The starting design was a nanobody set against WDR24, a protein of the GATOR2 complex from jawed vertebrates. Binding effects described here are predictions, with structures and outcomes alike computed rather than measured.

Target sequence: MAKAATAPTGGGTMFCSLDAPVNAISMCRDGDQVAVAGRNIFKIYGIEENGLTERCNLRCGRKPSLSLSCSDVAWHPLDEALLATAATNGAVVTWNLGKASRNKQEQLYMEHKRTVNRVAFHPAEIALLLSGSQDGFMKCFDLRRKESVCTFSGRRAETQPLPPP

Starting nanobody: QVQLQESGGGLVQSGGSLRLSCAASRNDSIFYEMGWYRQAPGNQRELVASIRAVPIANYVDSVKGRFTISRDIAENTVYLQMNSLNPEDTAVYYCKGSLLRYAEDIDYWGKGTQVTVSS

Structure prediction before any mutation:
Amino acid sequence: MAKAATAPTGGGTMFCSLDAPVNAISMCRDGDQVAVAGRNIFKIYGIEENGLTERCNLRCGRKPSLSLSCSDVAWHPLDEALLATAATNGAVVTWNLGKASRNKQEQLYMEHKRTVNRVAFHPAEIALLLSGSQDGFMKCFDLRRKESVCTFSGRRAETQPLPPP
Amino acid sequence: QVQLQESGGGLVQSGGSLRLSCAASRNDSIFYEMGWYRQAPGNQRELVASIRAVPIANYVDSVKGRFTISRDIAENTVYLQMNSLNPEDTAVYYCKGSLLRYAEDIDYWGKGTQVTVSS
């Protein structure tokens, strides 16, 4: 467990030691928690006056899935229980921190063919999640559905306009 | 603090419809999940439907296709449209709102509204 440093009050620096390299962090809506994610770490820390305190470890199980080897993490801007992760095996995963079970995984999208580098929630369309992958595609997921609703290529859009009527 | 107020209950004949509403107080806390529970006499309170701020809805099997949960995030309000009601739906319906604080649920409950379905 990492030891917390003193919280900043007008200029100080807070830090803690972690037990694995971190690829990404994301703050919750209220700014009092941070998610940290990497190939061998996925944890929630509380940000307190006296430092950072581990609140949850999301890498559960004896042999964690490759979908828990994270390149990126994003906290939903309105739903404080909702996180998304980009996995090195091509998975885009959502997490519900309100679940009673140790396994907080909610949705799993296995559509990208290579490492997902980034995930981001749409700032206005609250059900939309975007991903970008080493496979050369971006995808848009509507979290109410089981599969992506759009796919974009870096070279050209995958969908072309219909011919004019 | 946050308070929840249900409305829209009442007496309705079998096959009828009701729309329940539940509004949170003017607190600026947005629930990550809101829901409706019901309790008939002699039974435990059971989940009817729930919905996240991302509007992913869940329903108990007995109401699927008949009930629709929705919410207005800006007004911190949740609704339950109840169609094709039958006498087994008779119960006190409670609104629930949940906040997450340091990975711990904090639940708020309304006082309940009676729904009675006559045969």

Residues are numbered sequentially along each chain, without an antibody numbering scheme. All three binding loops met the target. In CDR1, Tyr32 lay against the target's Ala81 and Gly98. In CDR2, Arg52 formed salt bridges with the target's Asp79 and Glu106, while Ala53 rested on Asp79. Val54, Pro55 and Ile56 covered a largely nonpolar patch made of the target's His76, Leu82, Ile126, Ala127 and Leu143. From CDR3, Leu100 reached the target's Glu80, Ala81 and Leu97, and Tyr102 leaned on its Arg55.

Each mutant was built on the best design so far, called the template, and compared with it.

## Mutant 1: Asp105Ser

Asp105 of the nanobody's CDR3 only grazed the target's Gly98. Its replacement with serine was predicted to boost binding, and the mutant became the template.

Ser105 was just as peripheral. Elsewhere, the binder's Ile30 and Ile56 picked up the target's Arg29 and Arg144, respectively, while Leu100 let go of Glu80. Shedding a negative charge may have helped beside a target surface with many acidic residues, although the local contacts offered no explanation.

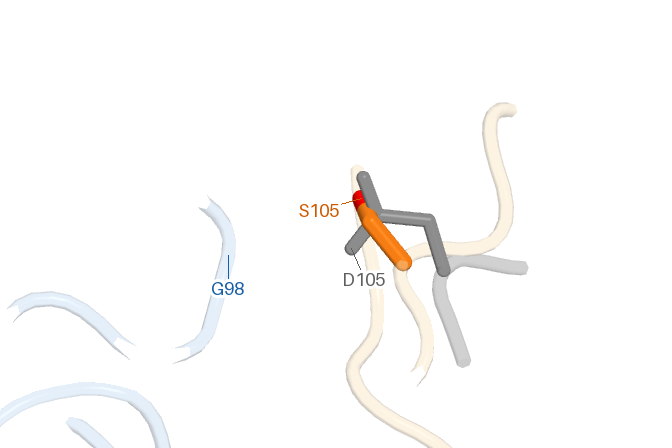
Asp105Ser near the target's Gly98, with the old side chain in gray, the new one in orange and target residues in blue. These views use one predicted model apiece and draw its polar contacts as dashes; a bond that most other predictions lack is treated as absent in the text.

## Mutant 2: Ala53Val

The methyl group of Ala53, in CDR2, rested on the target's Asp79. With valine there, affinity was expected to be enhanced, so this replacement was also carried forward.

Val53 kept the same partner. The binder's Ile30 gained the target's Leu78 and Tyr102 gained its Asp32, though Val54 lost Leu82 and Ile56 lost Leu143. A compact, branched side chain probably filled the space beside the target's loop more fully than alanine had.

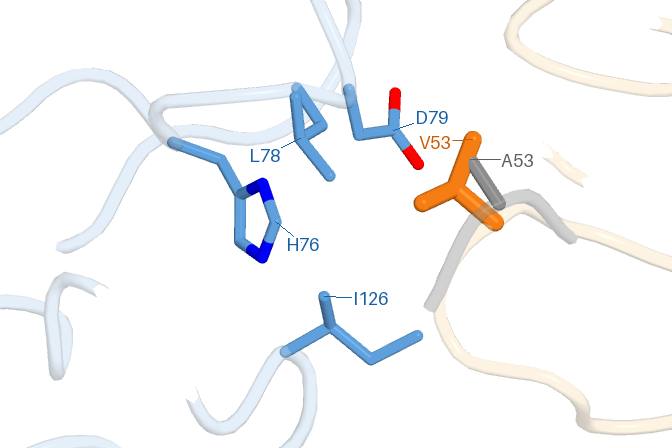
Ala53Val with the target's His76, Leu78, Asp79 and Ile126.

## Mutant 3: Tyr32Glu

Glutamate took the place of the binder's Tyr32, whose ring lay across the target's Ala81 and Gly98. The change was predicted to weaken binding severely and was discarded.

Glu32 formed a salt bridge with the target's Arg29 and a hydrogen bond to the backbone of Glu80, but it also brought its charge close to the carboxylates of Asp79 and Glu80. The ring's contacts disappeared, as did a backbone hydrogen bond from the binder's Ala103 to the target's Gln33. Lost packing and charge repulsion apparently outweighed the new polar interactions.

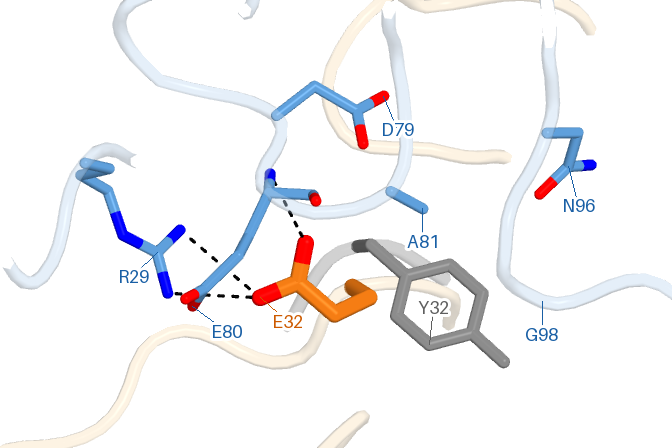
Tyr32Glu among the target's Arg29, Asp79, Glu80, Ala81, Asn96 and Gly98.

## Mutant 4: Asp28Ser

At the edge of the interface, the binder's Asp28 brushed the target's Arg29. Serine was predicted to leave binding essentially unchanged, and the template was retained.

Ser28 had no lasting partner. The binder's Ile30 and Leu100 gained backbone hydrogen bonds to the target's Arg29 and Glu80, while some packing was lost elsewhere. The aspartate had probably contributed little.

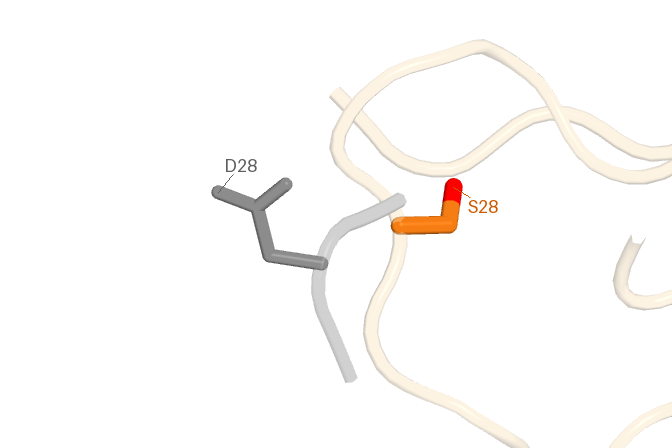
Asp28Ser, with the old binder superimposed on the new pose and no target residue near enough to be drawn.

## Mutant 5: Arg52Met

Methionine was substituted for the binder's Arg52, which paired with the target's Asp79 and Glu106. This was expected to reduce affinity, and arginine stayed.

Met52 made only glancing contact with the target's Asp79 and Asn96. Methionine is long and flexible like arginine but uncharged, so the loss of both salt bridges was the likely cause.

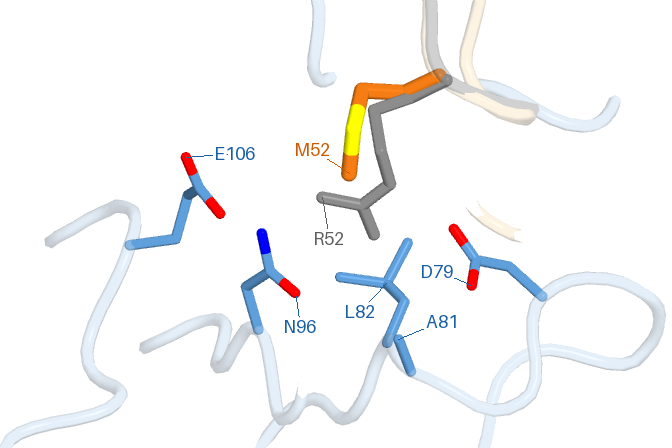
Arg52Met with the target's Asp79, Ala81, Leu82, Asn96 and Glu106.

## Mutant 6: Arg52Asn

The same arginine, bridging the target's Asp79 and Glu106, was next exchanged for asparagine. Binding was predicted to diminish, and the mutant was set aside.

Asn52 scarcely reached the target's Asp79, and the rest of the interface held. An amide can donate hydrogen bonds, but this short, neutral one evidently could not stand in for an ion pair.

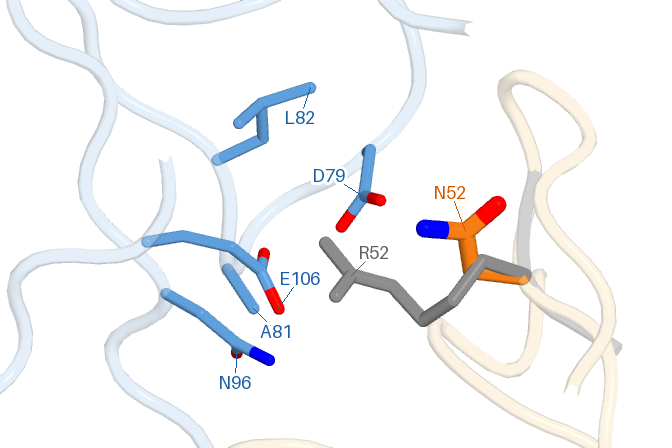
Arg52Asn beside the target's Asp79, Ala81, Leu82, Asn96 and Glu106.

## Mutant 7: Pro55Ile/Ile56Leu/Leu100Tyr

In the template, Pro55 touched the target's Ile126, Ile56 its Arg144, and Leu100 its Ala81 and Leu97. Together, the three replacements were predicted to weaken binding, and none was kept.

Each new side chain retained the old partners, and Tyr100 added the target's Glu80, so the contacts did not account for the decline. Removing proline may have loosened CDR2, or tyrosine may have been too bulky, but the effects could not be separated.

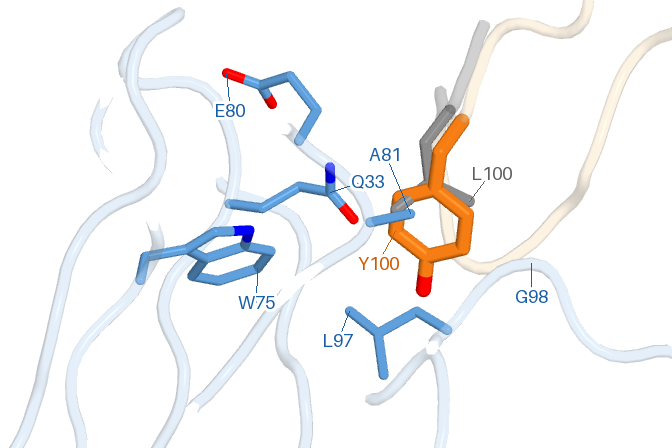
Leu100Tyr with the target's Gln33, Trp75, Glu80, Ala81, Leu97 and Gly98.

## Mutant 8: Ile56Val

The binder's Ile56, which lay against the target's Arg144, was shortened to valine. Expected affinity hardly moved, and the template stood.

Val56 still met the target's Arg144, now joined by the binder's Pro55. The extra carbon of isoleucine seemed dispensable.

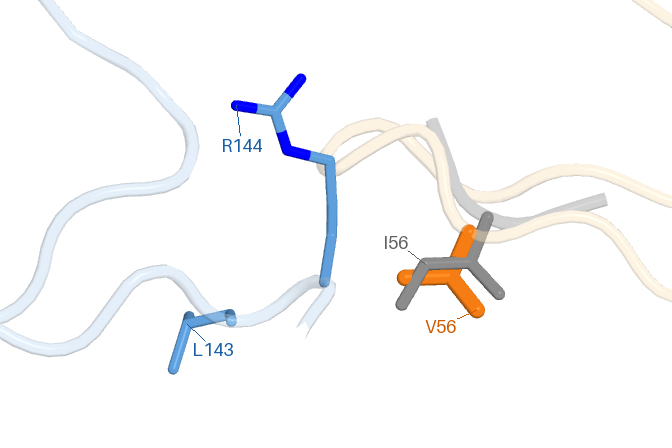
Ile56Val next to the target's Leu143 and Arg144.

## Mutant 9: Val53Ser

Serine replaced the binder's Val53, which sat against the target's Asp79. A large drop in affinity was predicted, and valine remained.

Ser53 did form a hydrogen bond to Asp79. However, the binder's Ile30 lost the target's Leu78, and Ala103 lost its hold on Gln33 and Arg55. A hydroxyl and a carboxylate must both give up water to pair, so the new bond may have been poor compensation for valine's nonpolar bulk.

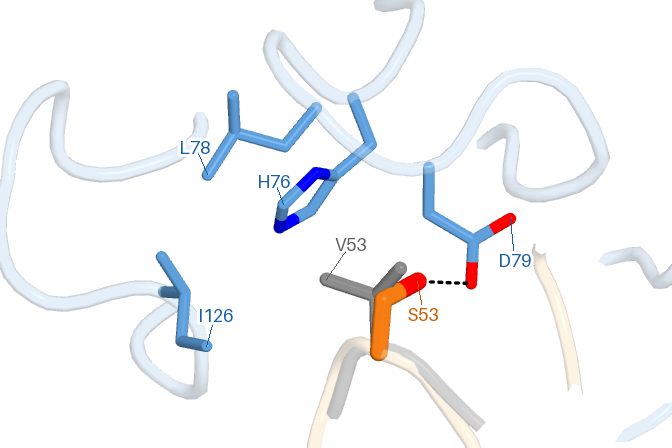
Val53Ser with the target's His76, Leu78, Asp79 and Ile126.

## Mutant 10: Arg52His

Histidine was tried in place of the binder's Arg52, the partner of the target's Asp79 and Glu106. The mutant was predicted to bind more weakly and was not adopted.

His52 only skimmed the target's Asp79 and Asn96, and a backbone hydrogen bond gained between Leu100 and the target's Glu80 did not make up the difference. Histidine is shorter than arginine and mostly uncharged at neutral pH, which probably explains the missing salt bridges.

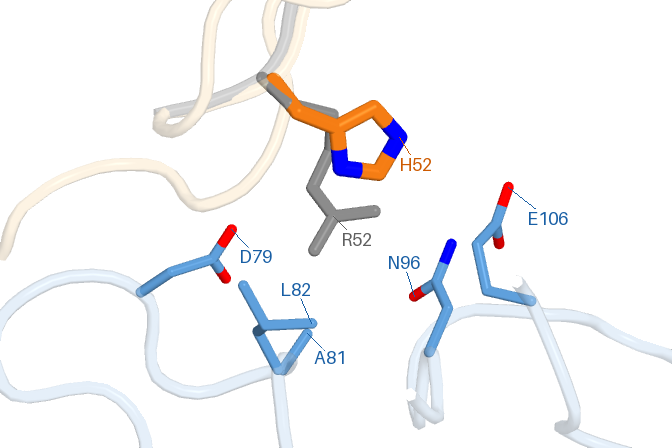
Arg52His near the target's Asp79, Ala81, Leu82, Asn96 and Glu106.

## Mutant 11: Tyr32Trp/Ile56Gly/Leu100Pro

This mutant altered every binding loop. Tyr32 had covered the target's Ala81 and Gly98, Ile56 its Arg144, and Leu100 its Ala81 and Leu97. The combination was expected to reduce affinity sharply and was dropped.

Trp32 preserved the tyrosine's contacts and added the target's Asn96. Gly56 had no stable contact, and Pro100 touched only Glu80, while the neighboring Tyr102 and Ala103 changed partners. Lost nonpolar packing and a CDR3 backbone constrained by proline were plausible causes, though no single replacement could be blamed.

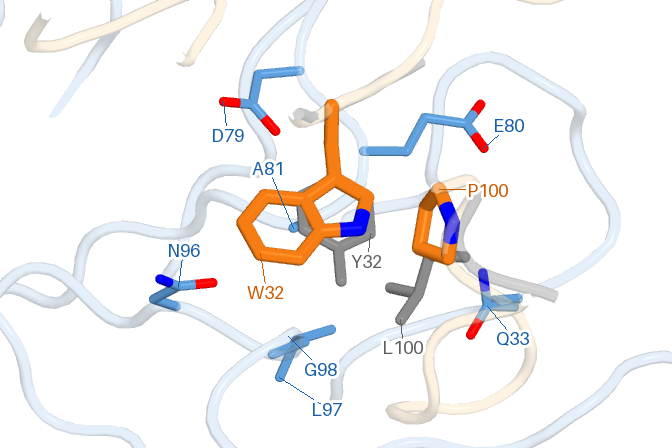
Tyr32Trp and Leu100Pro with the target's Gln33, Asp79, Glu80, Ala81, Asn96, Leu97 and Gly98.

## Mutant 12: Arg52Lys

The binder's Arg52, salt-bridged to the target's Asp79 and Glu106, was changed to lysine. Predicted binding stayed about level, so the template kept its arginine.

Lys52 maintained the salt bridge to Glu106, though not the one to Asp79. Set beside methionine, asparagine and histidine, this suggested that the position needed a positive charge on a long side chain, with the guanidinium group itself optional.

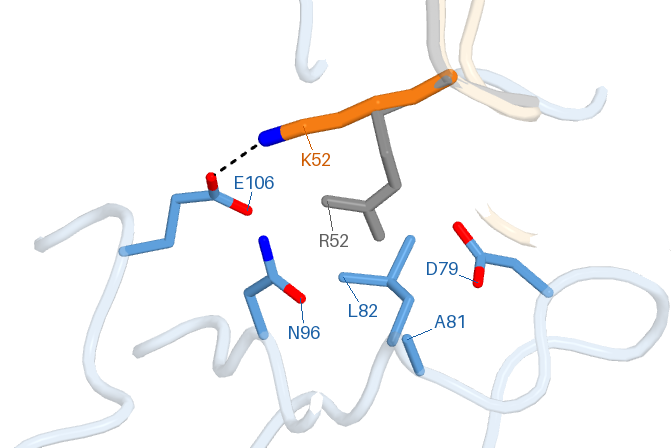
Arg52Lys with the target's Asp79, Ala81, Leu82, Asn96 and Glu106.

## Mutant 13: Ser29Arg/Ile30Thr/Tyr102Ser

The binder's Ser29 was in faint contact with the target's Asp30. Ile30 lay on the target's Arg29 and Leu78, and Tyr102 on its Asp32, Gly46 and Arg55. Replacing all three made no appreciable difference to expected affinity, and the template was unchanged.

The new arginine formed salt bridges with the target's Asp30 and Glu80, and Thr30 hydrogen-bonded to the target's Arg29. Ser102 kept only Arg55. Polar gains may have offset the lost packing, so the individual replacements were not necessarily neutral.

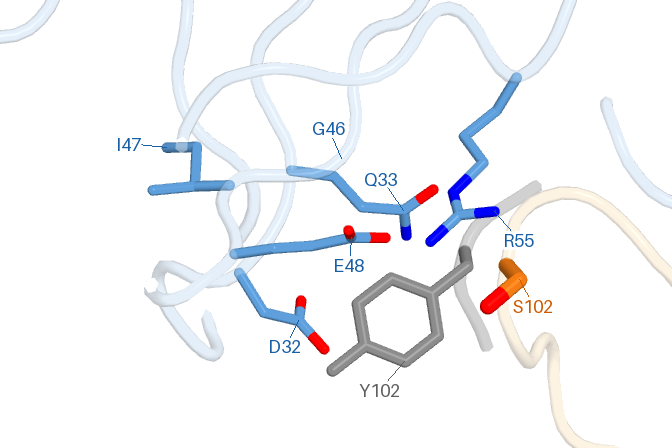
Tyr102Ser with the target's Asp32, Gln33, Gly46, Ile47, Glu48 and Arg55.

## Mutant 14: Arg52Leu

Leucine was put at binder position 52, where arginine engaged the target's Asp79 and Glu106. The replacement was predicted to diminish binding and went no further.

Leu52 found no consistent partner on the target. A hydrocarbon side chain had little to offer two carboxylates, in keeping with the other uncharged residues tried here.

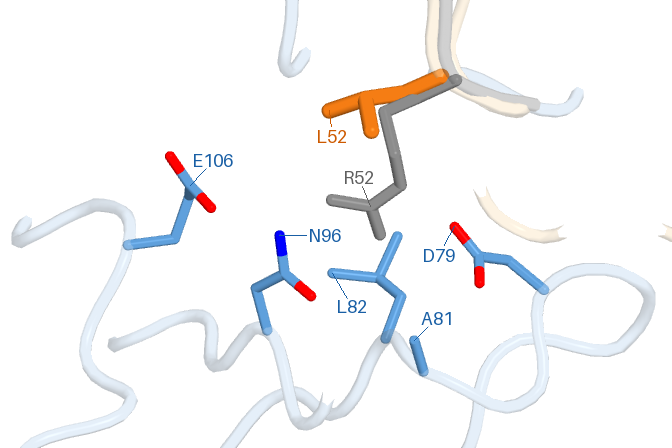
Arg52Leu amid the target's Asp79, Ala81, Leu82, Asn96 and Glu106.

## Mutant 15: Leu100Trp

Leu100 of CDR3, nestled against the target's Ala81 and Leu97, was enlarged to tryptophan. Lower affinity was expected, and leucine was retained.

Trp100 kept those partners, added the target's Glu80 and Gly98, and hydrogen-bonded to Gln33. Yet the binder's Tyr102 came away from the target's Asp32 and Arg55. The large indole may have made its contacts at the expense of the rest of the loop.

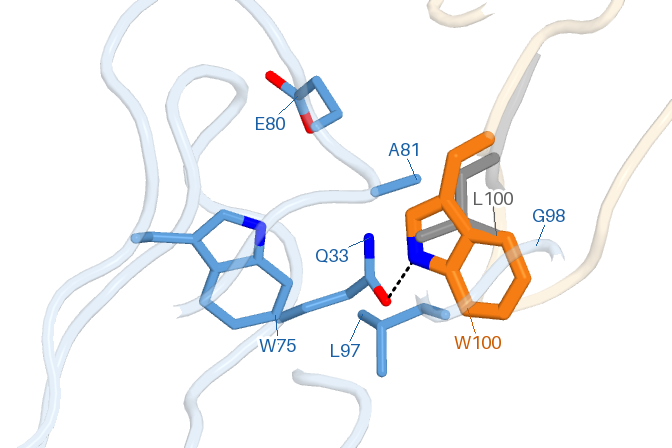
Leu100Trp with the target's Gln33, Trp75, Glu80, Ala81, Leu97 and Gly98.

## Mutant 16: Tyr32Leu

The binder's Tyr32, lying over the target's Ala81 and Gly98, was replaced with leucine. This was predicted to weaken binding greatly, and the tyrosine stayed.

Leu32 touched the target's Glu80 instead, and the binder's Ile30, Tyr102 and Ala103 all lost contacts. Since neutral leucine fared badly as glutamate had, charge repulsion could not be the whole story at this position. A broad, flat ring probably suited the shallow surface formed by alanine and glycine.

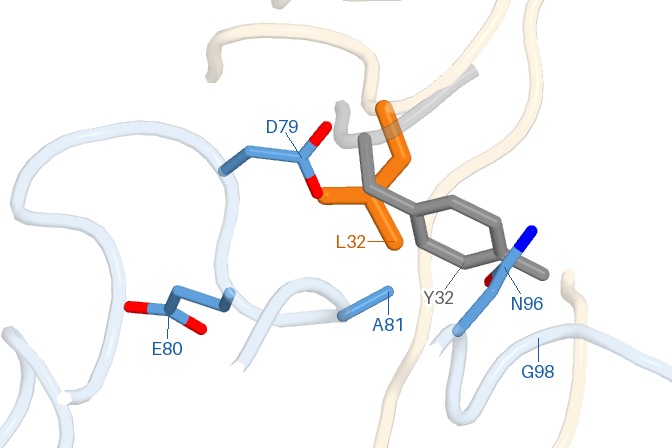
Tyr32Leu near the target's Asp79, Glu80, Ala81, Asn96 and Gly98.

## Mutant 17: Val54Ile/Ala103Gly/Ile106Tyr

The binder's Val54 touched the target's Ala127 and Leu143. Ala103 rested on the target's Arg55 and made a backbone hydrogen bond to Gln33, while Ile106 had no regular contact. The three replacements together were predicted to strengthen binding, and this mutant became the template.

Ile54 extended its reach to the target's Leu82 and Arg144. Gly103 made only light contacts, and Tyr106 stayed clear of the target. Meanwhile, the binder's Tyr102 traded packing on the target's Arg55 for backbone hydrogen bonds with Asp32 and Arg55, and also met Ile47. Fuller coverage of the nonpolar patch and a more pliable CDR3 may both have helped, but neither was tested alone.

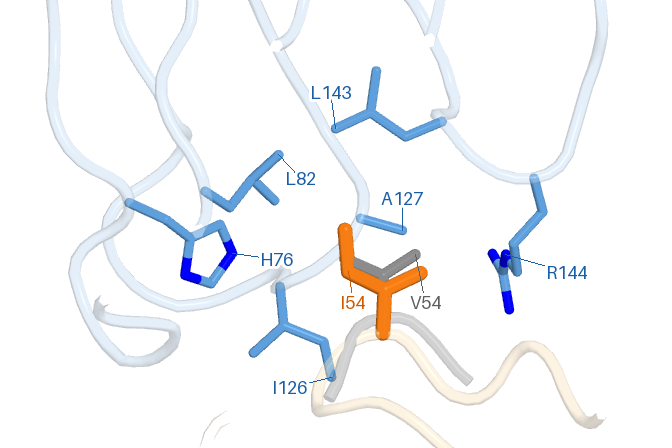
Val54Ile with the target's His76, Leu82, Ile126, Ala127, Leu143 and Arg144.

## Mutant 18: Val53Leu

In the new template, Val53 still sat on the target's Asp79. Leucine at this position was expected to reduce affinity and was not kept.

Leu53 reached the target's Leu78 as well as Asp79. The binder's Ile30, however, lost the target's Arg29 and Leu78, and Ser29 lost a hydrogen bond to Asp30. The longer side chain seemed to crowd CDR1 away. With alanine and serine also less favorable, valine appeared to offer the best-suited size and character.

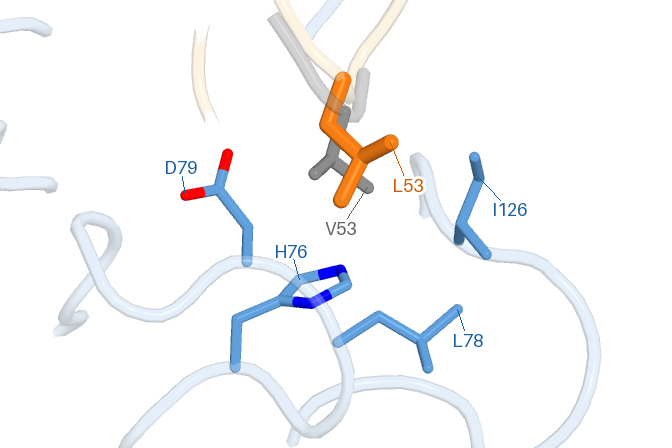
Val53Leu with the target's His76, Leu78, Asp79 and Ile126.

## The resulting design

The best design was mutant 17, which carried Ala53Val/Val54Ile/Ala103Gly/Asp105Ser/Ile106Tyr relative to the start. It was predicted to bind far more strongly than the starting nanobody, and its interface was modelled with confidence.

Final nanobody: QVQLQESGGGLVQSGGSLRLSCAASRNDSIFYEMGWYRQAPGNQRELVASIRVIPIANYVDSVKGRFTISRDIAENTVYLQMNSLNPEDTAVYYCKGSLLRYGESYDYWGKGTQVTVSS

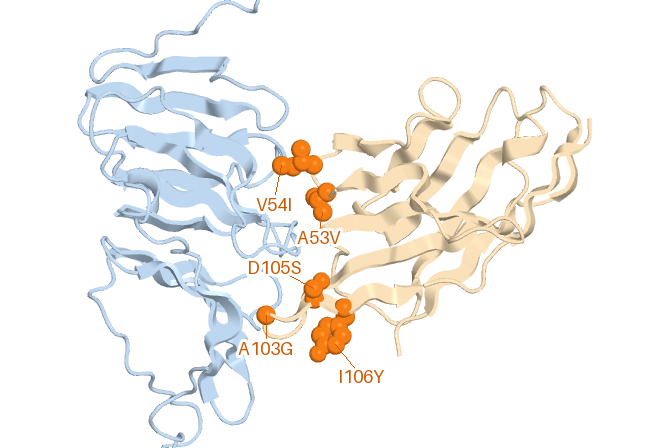
The whole final complex, with the target in pale blue, the binder in pale orange and side chains that differ from the start as orange spheres.

## What the target favored

The predictions favored a binder that surrounded the target's loop from Leu78 to Ala81. Binder position 32 did best with tyrosine, spread over the target's Ala81 and Gly98. Position 52 needed a long, positively charged side chain, arginine or lysine, to reach the target's Glu106. Position 53 preferred compact, nonpolar valine against Asp79, and position 100 leucine against Ala81 and Leu97.

With less certain individual contributions, Ile54 covered the target's Leu82, Ala127 and Leu143, and isoleucine or valine at binder position 56 met Arg144. At the margins, the binder's Ser29 and Ile30 engaged the target's Asp30, Arg29 and Leu78, Tyr102 made backbone hydrogen bonds with Asp32 and Arg55, and Glu104 formed a salt bridge with Arg55. Serine was preferred to aspartate at binder position 105.

The predictions argued against losing the ring at binder position 32 or the charge at 52, against a small polar or a longer side chain at 53, and against tryptophan at 100. New hydrogen bonds and salt bridges were a poor trade when they disturbed the packing of neighboring residues and loops.